# Mutations in an antibody Fv modelled against a carboxypeptidase regulatory-like domain

The target is a carboxypeptidase regulatory-like domain-containing protein from a Gemmatimonadota bacterium; the sequence used may be one domain of it. Its binding site spans several β-strands and adjoining loops, mixing hydrophobic and polar residues.

Target sequence: MSSCRLSGVVRDPSGSPVRSALVVLLPTGVGTVTGVGGEFALHLPPGRFRLQVQAAGYKWEESEELHLSRGAVVRQEIVLTPRHPAANLRPWRERLGPRASLR

Starting Fv: VH: EVKLVESEGGLVQPGSSMKFSCTASGFTFSKYDMAWVRQVPGKGLEWVANINKDGSKTDYLDSLKSRFIISRDNAKNILYLQMSSLKSEDTATYYCARQSRPKRVDYWGQGTTLTVSS VL: DIVMTQSQKFMSTSVGDRVSVTCKASQNVYFYLAWYQQKPGQSPKALIYSALFRESGVPDRFTGSGSGTDFTLTINNVQSEDLAYFCQQLLRPPYTFGGGTKLEIK

Predicted starting complex, target first:
Amino acid sequence: MSSCRLSGVVRDPSGSPVRSALVVLLPTGVGTVTGVGGEFALHLPPGRFRLQVQAAGYKWEESEELHLSRGAVVRQEIVLTPRHPAANLRPWRERLGPRASLR
Amino acid sequence: EVKLVESEGGLVQPGSSMKFSCTASGFTFSKYDMAWVRQVPGKGLEWVANINKDGSKTDYLDSLKSRFIISRDNAKNILYLQMSSLKSEDTATYYCARQSRPKRVDYWGQGTTLTVSS
Amino acid sequence: DIVMTQSQKFMSTSVGDRVSVTCKASQNVYFYLAWYQQKPGQSPKALIYSALFRESGVPDRFTGSGSGTDFTLTINNVQSEDLAYFCQQLLRPPYTFGGGTKLEIK
Repeated sequence: MSSCRLSGVVRDPSGSPVRSALVVLLPTGVGTVTGVGGEFALHLPPGRFRLQVQAAGYKWEESEELHLSRGAVVRQEIVLTPRHPAANLRPWRERLGPRASLR
Repeated sequence: EVKLVESEGGLVQPGSSMKFSCTASGFTFSKYDMAWVRQVPGKGLEWVANINKDGSKTDYLDSLKSRFIISRDNAKNILYLQMSSLKSEDTATYYCARQSRPKRVDYWGQGTTLTVSS
Repeated sequence: DIVMTQSQKFMSTSVGDRVSVTCKASQNVYFYLAWYQQKPGQSPKALIYSALFRESGVPDRFTGSGSGTDFTLTINNVQSEDLAYFCQQLLRPPYTFGGGTKLEIK
């Protein structure tokens, strides 16, 4: 049985990985969540589909239609734009808790 | 600011008809799917119907399909629910709801109450 | 129709506690699940979409997890204002809701 393999990474515009992003195949709804390096992998039958990618703090994205032939191995790089491009600002009220350094 | 304002509710007799409207502001209405959701006091939420952004596709709870009609006027930014042959079990607070992508209801109206007396 | 079950109708808790609200779907809904909060006398408010992500403005003490048929809303540091929570599947119409879980604050 010949399936297709789709893999890739999800990054922000600076090239930093976007972890815990949800990558969903449309129209089926099958999905996976990116790892610490922004990586994902899916096995799927040949056909046409789109990727929808979502992550906390980012604008969601949907790919153009991908057409995979039998046995295709395809790699995609997906760039998600932060919903607030200056989102590295942290509210002053968070200074007393754990601090996340953004790039 | 996104606002959804339902028309005034009412008290009606069984067998009556009623139409709710929901006026939308603060967003481009024609770019969003819309829904009606109802809630009997002290009970859970029940999805009633939804309509896609251009009005070409509607879906209904099967038990309501013959009596309820969802529609929209994108020029006036109004969502409608026409209800006929009303029964006491239709007594509920009705919410206008905006659906967004990724799929979910992201904004709810304040609700309007229909009471169908026995 | 896809039945959404919240087996815990009521949960007793205290301010500051961590609670888990569960939701089970009768069929695989993948990640098409949302969580809503409702305070007395108010309309529902969106909390979580796609099973995992907070709506804008929702405090990080709310966390969504799960996929497929089993979903959890975790609430850290419960506040006196946290009252009722509903899940909804959004895979296909009818977009059914769970029956709700009400927190009773001691």

Binder residues carry the prefix VH or VL, and all others belong to the target. Numbering is sequential along each chain and follows no antibody scheme. All structures and binding outcomes are computed rather than measured. Each mutant is made from, and compared with, the best design so far, called the incumbent.

## 1. VL L52I

VL L52, in CDR-L2, only grazes target V33. Once VL L52I is introduced, the predicted interaction weakens, and the starting design stays. The mutant has no reliable pose, so contacts cannot explain why moving the side-chain branch toward the backbone is costly here.

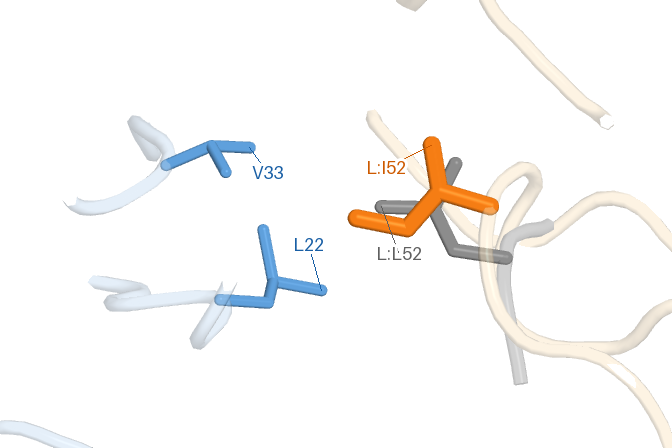
VL L52I is shown with the old side chain in gray, the new one in orange, and target L22 and V33 in blue. Throughout, dashed lines are the polar contacts of just the one model drawn; the text follows the consensus of the predictions, so the two can differ.

## 2. VL Y30F, L52I and F53I

VL Y30, in CDR-L1, rests on target G29 and V30. In CDR-L2, VL L52 grazes V33, while VL F53 covers L22, Q54, A55 and A56. Of the incumbent and this mutant, the better predicted binder is the mutant, and all three mutations are carried forward.

The pose shifts. VL F30 keeps the tyrosine's partners, VL I52 brushes S20, L22 and V33, and VL I53 lies against Q54, A55 and A56. A smaller aliphatic residue may suit this alanine-lined loop, but the comparison isolates no single mutation. It does show that a mutation unfavorable alone can belong to a favorable combination.

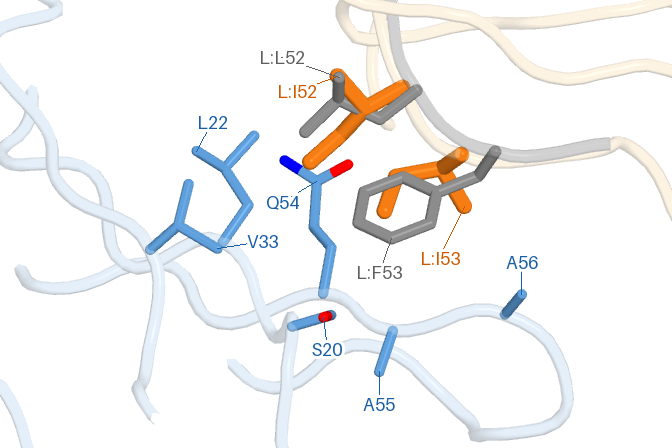
VL F53I and L52I are shown with target S20, L22, V33, Q54, A55 and A56.

## 3. VL F30I

VL F30 lies over target G29 and V30. With isoleucine there, binding is predicted to be far looser, and the incumbent stands. No dependable pose emerges. Glycine leaves the target backbone exposed, and a flat ring plausibly covers it better than a branched side chain.

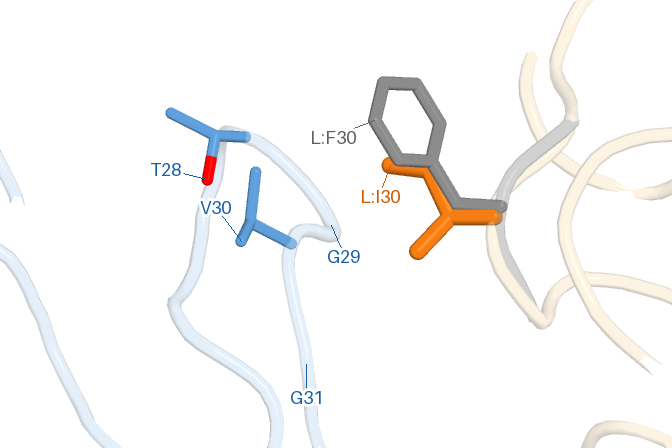
VL F30I is laid onto the earlier design's pose, beside target T28, G29, V30 and G31.

## 4. VL F30Y, Y49R and S50V

VL F30 contacts target G29 and V30, framework residue VL Y49 lightly touches Q54 and R83, and VL S50 in CDR-L2 hydrogen-bonds to Q54. The triple mutant shows a large loss of predicted affinity and is set aside.

Its placement on the target is uncertain. Valine cannot supply serine's side-chain hydrogen bond, and arginine could be repelled by target R83, but these possible causes cannot be separated.

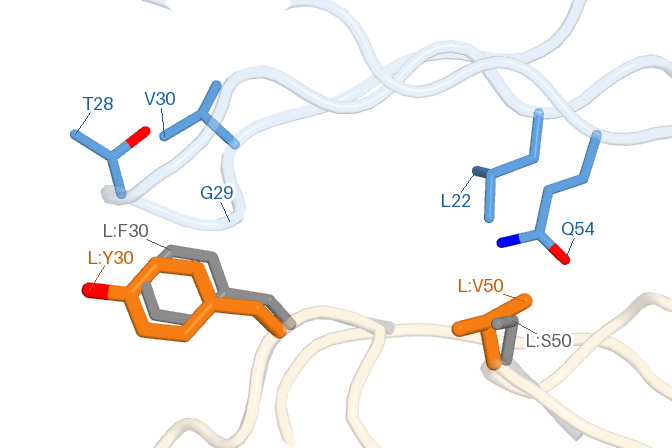
VL F30Y and S50V are shown with target L22, T28, G29, V30 and Q54.

## 5. VL Y32H

VL Y32, in CDR-L1, sits against target G29. The histidine mutant loses predicted affinity and is not kept. The pose moves, and VL H32 has no persistent target contact. The missing contact need not be the cause, since the cost could come from histidine itself or from the altered pose.

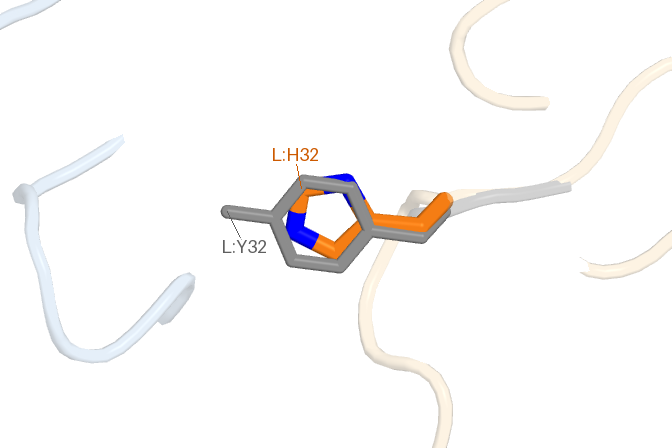
VL Y32H is shown with the old binder laid onto the new pose and no target residue close enough to draw.

## 6. VL I53F

VL I53 contacts target Q54, A55 and A56. Restoring the original phenylalanine is expected to lower affinity sharply, so isoleucine stays. The complex cannot be modelled with confidence. This reversal isolates VL I53 as important alongside VL F30 and I52, perhaps because a bulky ring prevents close seating against the target loop.

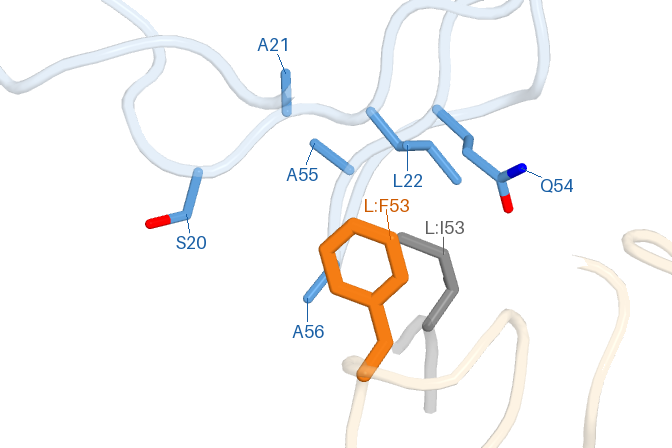
VL I53F is shown with target S20, A21, L22, Q54, A55 and A56.

## 7. VL Y32S

Serine replaces VL Y32, the aromatic residue that meets target G29. Once it is introduced, the predicted interaction stays about as strong, and the incumbent is retained.

The pose shifts, and VL S32 makes no lasting contact with the target. The contact with G29 therefore seems dispensable. Histidine and serine both lose it, so the contacts do not explain their different outcomes.

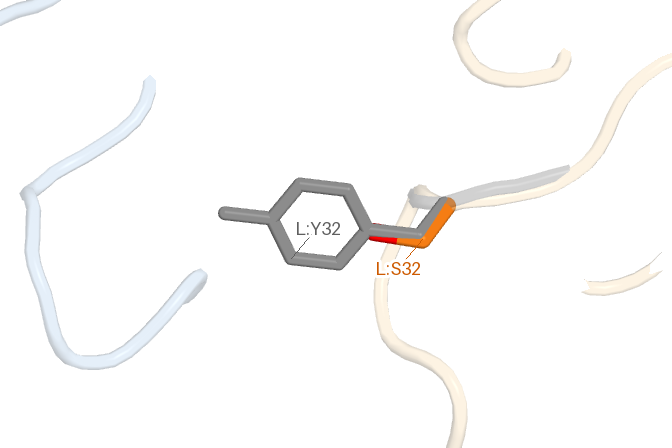
VL Y32S is shown with the old binder laid onto the new pose and no target residue within drawing range.

## 8. VH P102Y

VH P102, in CDR-H3, nestles against target Q52, Q54 and W60. Between the incumbent and the tyrosine mutant, the better predicted binder is the incumbent.

VH Y102 still reaches Q54 and W60, but in the altered pose VH R101 loses its backbone hydrogen bond to W60 and its salt bridge with E62. VL Y32 also leaves G29. The large ring probably displaces the loop, disturbing interactions beyond its own position.

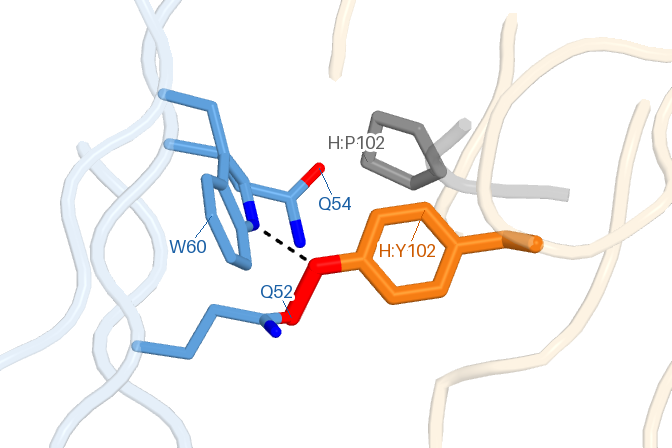
VH P102Y is shown with target Q52, Q54 and W60, with the old binder laid onto the new pose.

## 9. VL Y32F, I53V and R54Q

VL Y32 meets target G29, VL I53 contacts Q54, A55 and A56, and VL R54 in CDR-L2 just reaches A56. The mutant is predicted to bind far more loosely than the incumbent and is dropped.

No trustworthy pose is found. Shortening VL I53 may leave the target loop poorly covered, although the lost hydroxyl and positive charge at the other positions could also contribute.

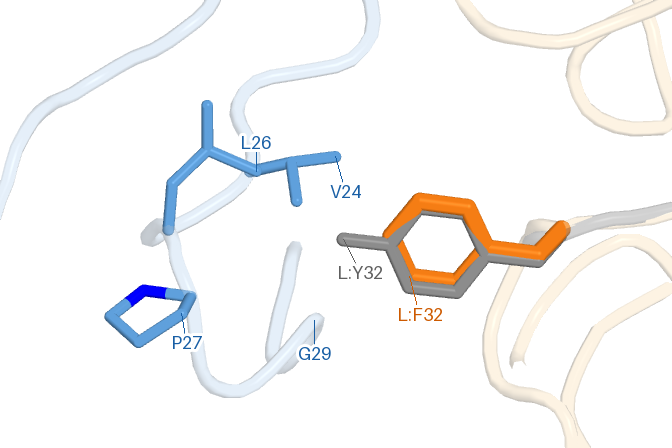
VL Y32F is laid onto the earlier design's pose, near target V24, L26, P27 and G29.

## 10. VH R101L with VL F31K and S50L

VH R101, in CDR-H3, leans on target W60, makes a backbone hydrogen bond to it, and forms a salt bridge with E62. VL F31, in CDR-L1, covers L22 and G31, and VL S50 hydrogen-bonds to Q54. Together the mutations give a large predicted affinity loss, and none is kept.

The binding mode is unresolved. The leucines remove polar partners for E62 and Q54, while lysine brings charge to a hydrophobic patch. Any of these mismatches could be responsible.

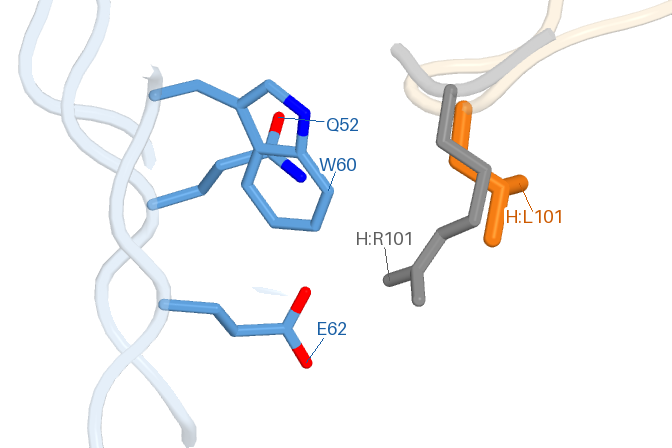
VH R101L is laid onto the earlier design's pose, beside target Q52, W60 and E62.

## 11. VL F31M

VL F31 presses against target L22 and G31. The methionine mutant loses much of its predicted affinity, so phenylalanine remains. There is no convincing pose to inspect. Because methionine is also nonpolar, the result suggests that this patch needs a rigid, flat ring as well as hydrophobicity.

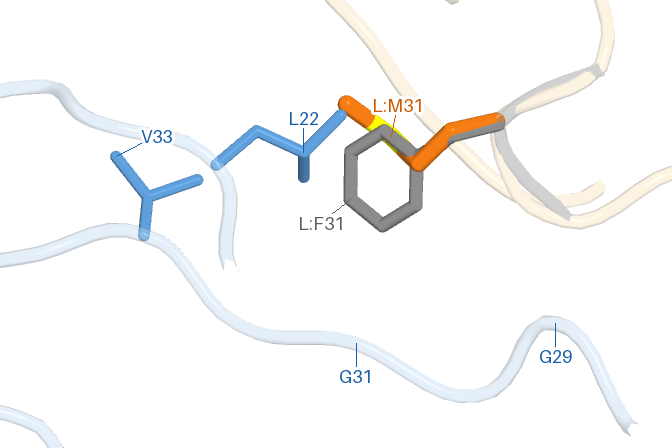
VL F31M is laid onto the earlier design's pose, with target L22, G29, G31 and V33.

## 12. VH P102S

VH P102 contacts target Q52, Q54 and W60. Serine here is expected to raise affinity, and the mutant becomes the incumbent.

In the adjusted pose, VH S102 touches only W60, and VL Y49 now settles against the same tryptophan. VH R101 gives up its backbone hydrogen bond but keeps its salt bridge. A small residue free of proline's backbone constraint may let both chains fit around W60.

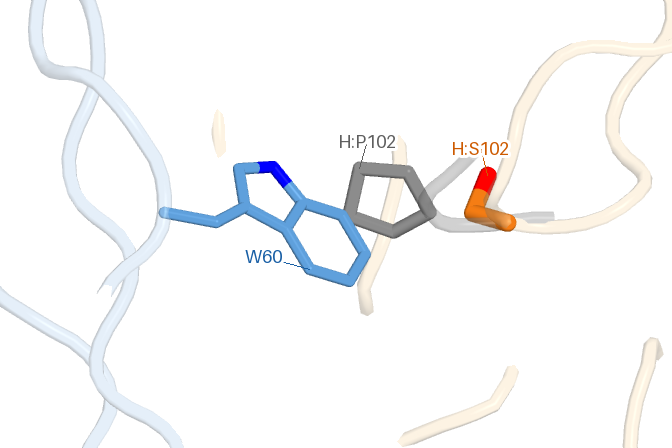
VH P102S is shown beside target W60, with the old binder laid onto the new pose.

## 13. VL S50N

VL S50 hydrogen-bonds to target Q54. Once asparagine is introduced, the modelled interaction weakens, and serine is retained.

VL N50 still bonds to Q54 and adds contact with L22. However, the pose shifts, breaking the salt bridge from VH R101 to E62 and parting VL Y49 from W60. The longer side chain appears to gain local contact at the expense of the wider interface.

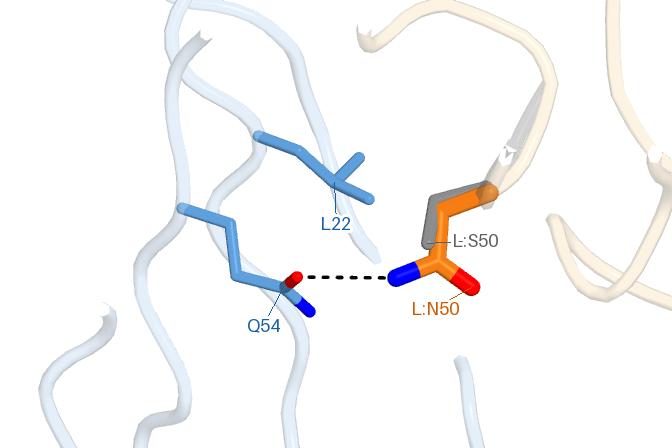
VL S50N is shown with target L22 and Q54.

## 14. VH V105I

VH V105, in CDR-H3, has no consistent target contact. Neither the incumbent nor the isoleucine mutant is clearly the better predicted binder, so valine stays. Although the pose moves, VH I105 also fails to engage the target, which may explain why the extra carbon matters little.

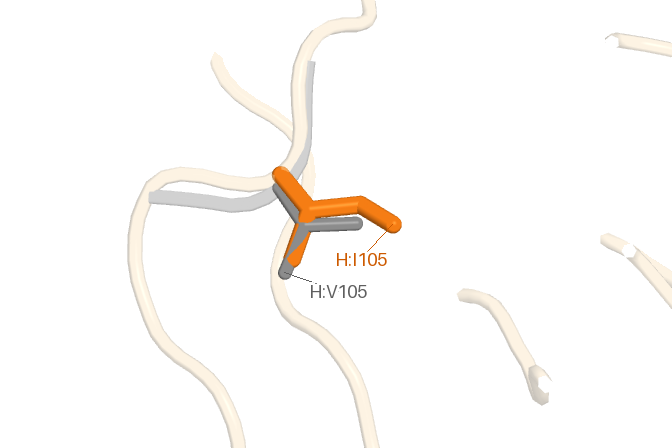
VH V105I is shown with the old binder laid onto the new pose and no target residue near enough to draw.

## 15. VH R104H

VH R104, also in CDR-H3, makes no sustained contact with the target. The histidine mutant is predicted to bind more tightly and becomes the incumbent.

The pose shifts, but VH H104 has no regular target partner either, so direct contacts do not explain the gain. An indirect effect of loop shape or reduced positive charge is possible.

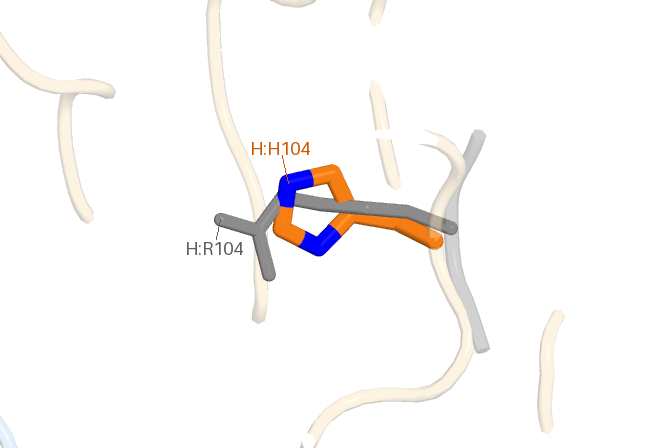
VH R104H is shown with no target residue close enough to draw.

## 16. VL I53Q

VL I53 lies along target Q54, A55 and A56. Glutamine here is expected to lower affinity greatly, and the incumbent stands.

VL Q53 hydrogen-bonds to the backbone of Q54 and A56 and touches A55. As the pose changes, VL I52 leaves L22, while VL Q37 and F62 meet target W92, outside the site. The new hydrogen bonds apparently fail to compensate for the lost hydrophobic fit.

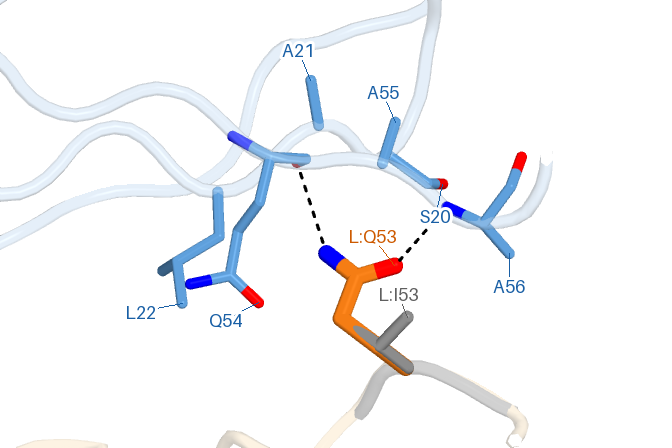
VL I53Q is shown with target S20, A21, L22, Q54, A55 and A56, with the old binder laid onto the new pose.

## The final design

The best design is mutant 15, carrying VH P102S and R104H with VL Y30F, L52I and F53I. It is predicted to bind far better than the starting Fv, and its interface is modelled with confidence.

Final Fv: VH: EVKLVESEGGLVQPGSSMKFSCTASGFTFSKYDMAWVRQVPGKGLEWVANINKDGSKTDYLDSLKSRFIISRDNAKNILYLQMSSLKSEDTATYYCARQSRSKHVDYWGQGTTLTVSS VL: DIVMTQSQKFMSTSVGDRVSVTCKASQNVFFYLAWYQQKPGQSPKALIYSAIIRESGVPDRFTGSGSGTDFTLTINNVQSEDLAYFCQQLLRPPYTFGGGTKLEIK

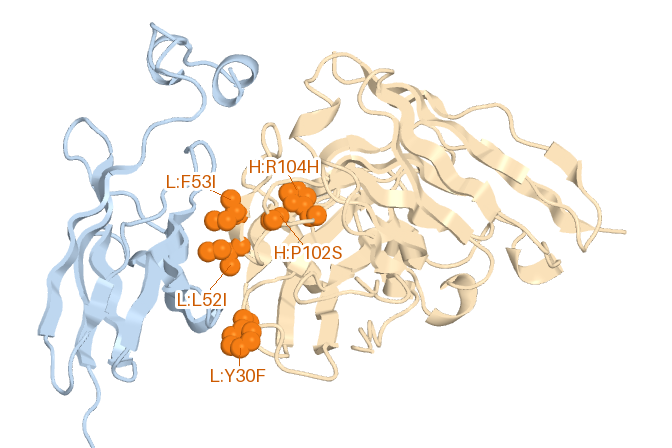
The whole final complex is shown with the target in pale blue, the binder in pale orange, and side chains that differ from the start as orange spheres.

## What the predictions favor

Over the target surface formed by L22, G29, V30, G31 and V33, the predictions favor aromatic rings at VL 30 and 31. Isoleucine at the former and methionine at the latter are both very costly. VL 32 tolerates serine, though not histidine.

Against target Q54, A55 and A56, they favor isoleucine at VL 53 over an aromatic or polar residue, with a small hydrogen-bonding serine at VL 50. VL I52 ends up against L22 and V33, but is unfavorable when introduced alone.

Around target W60 and E62, the favored arrangement has VH R101 supplying a salt bridge, a small, flexible residue at VH 102, and VL Y49 against the tryptophan. Histidine is preferred to arginine at VH 104 for unclear reasons. Added bulk at VH 102 or VL 50 is best avoided, since in both single mutants it accompanies loss of the salt bridge and weaker predicted binding.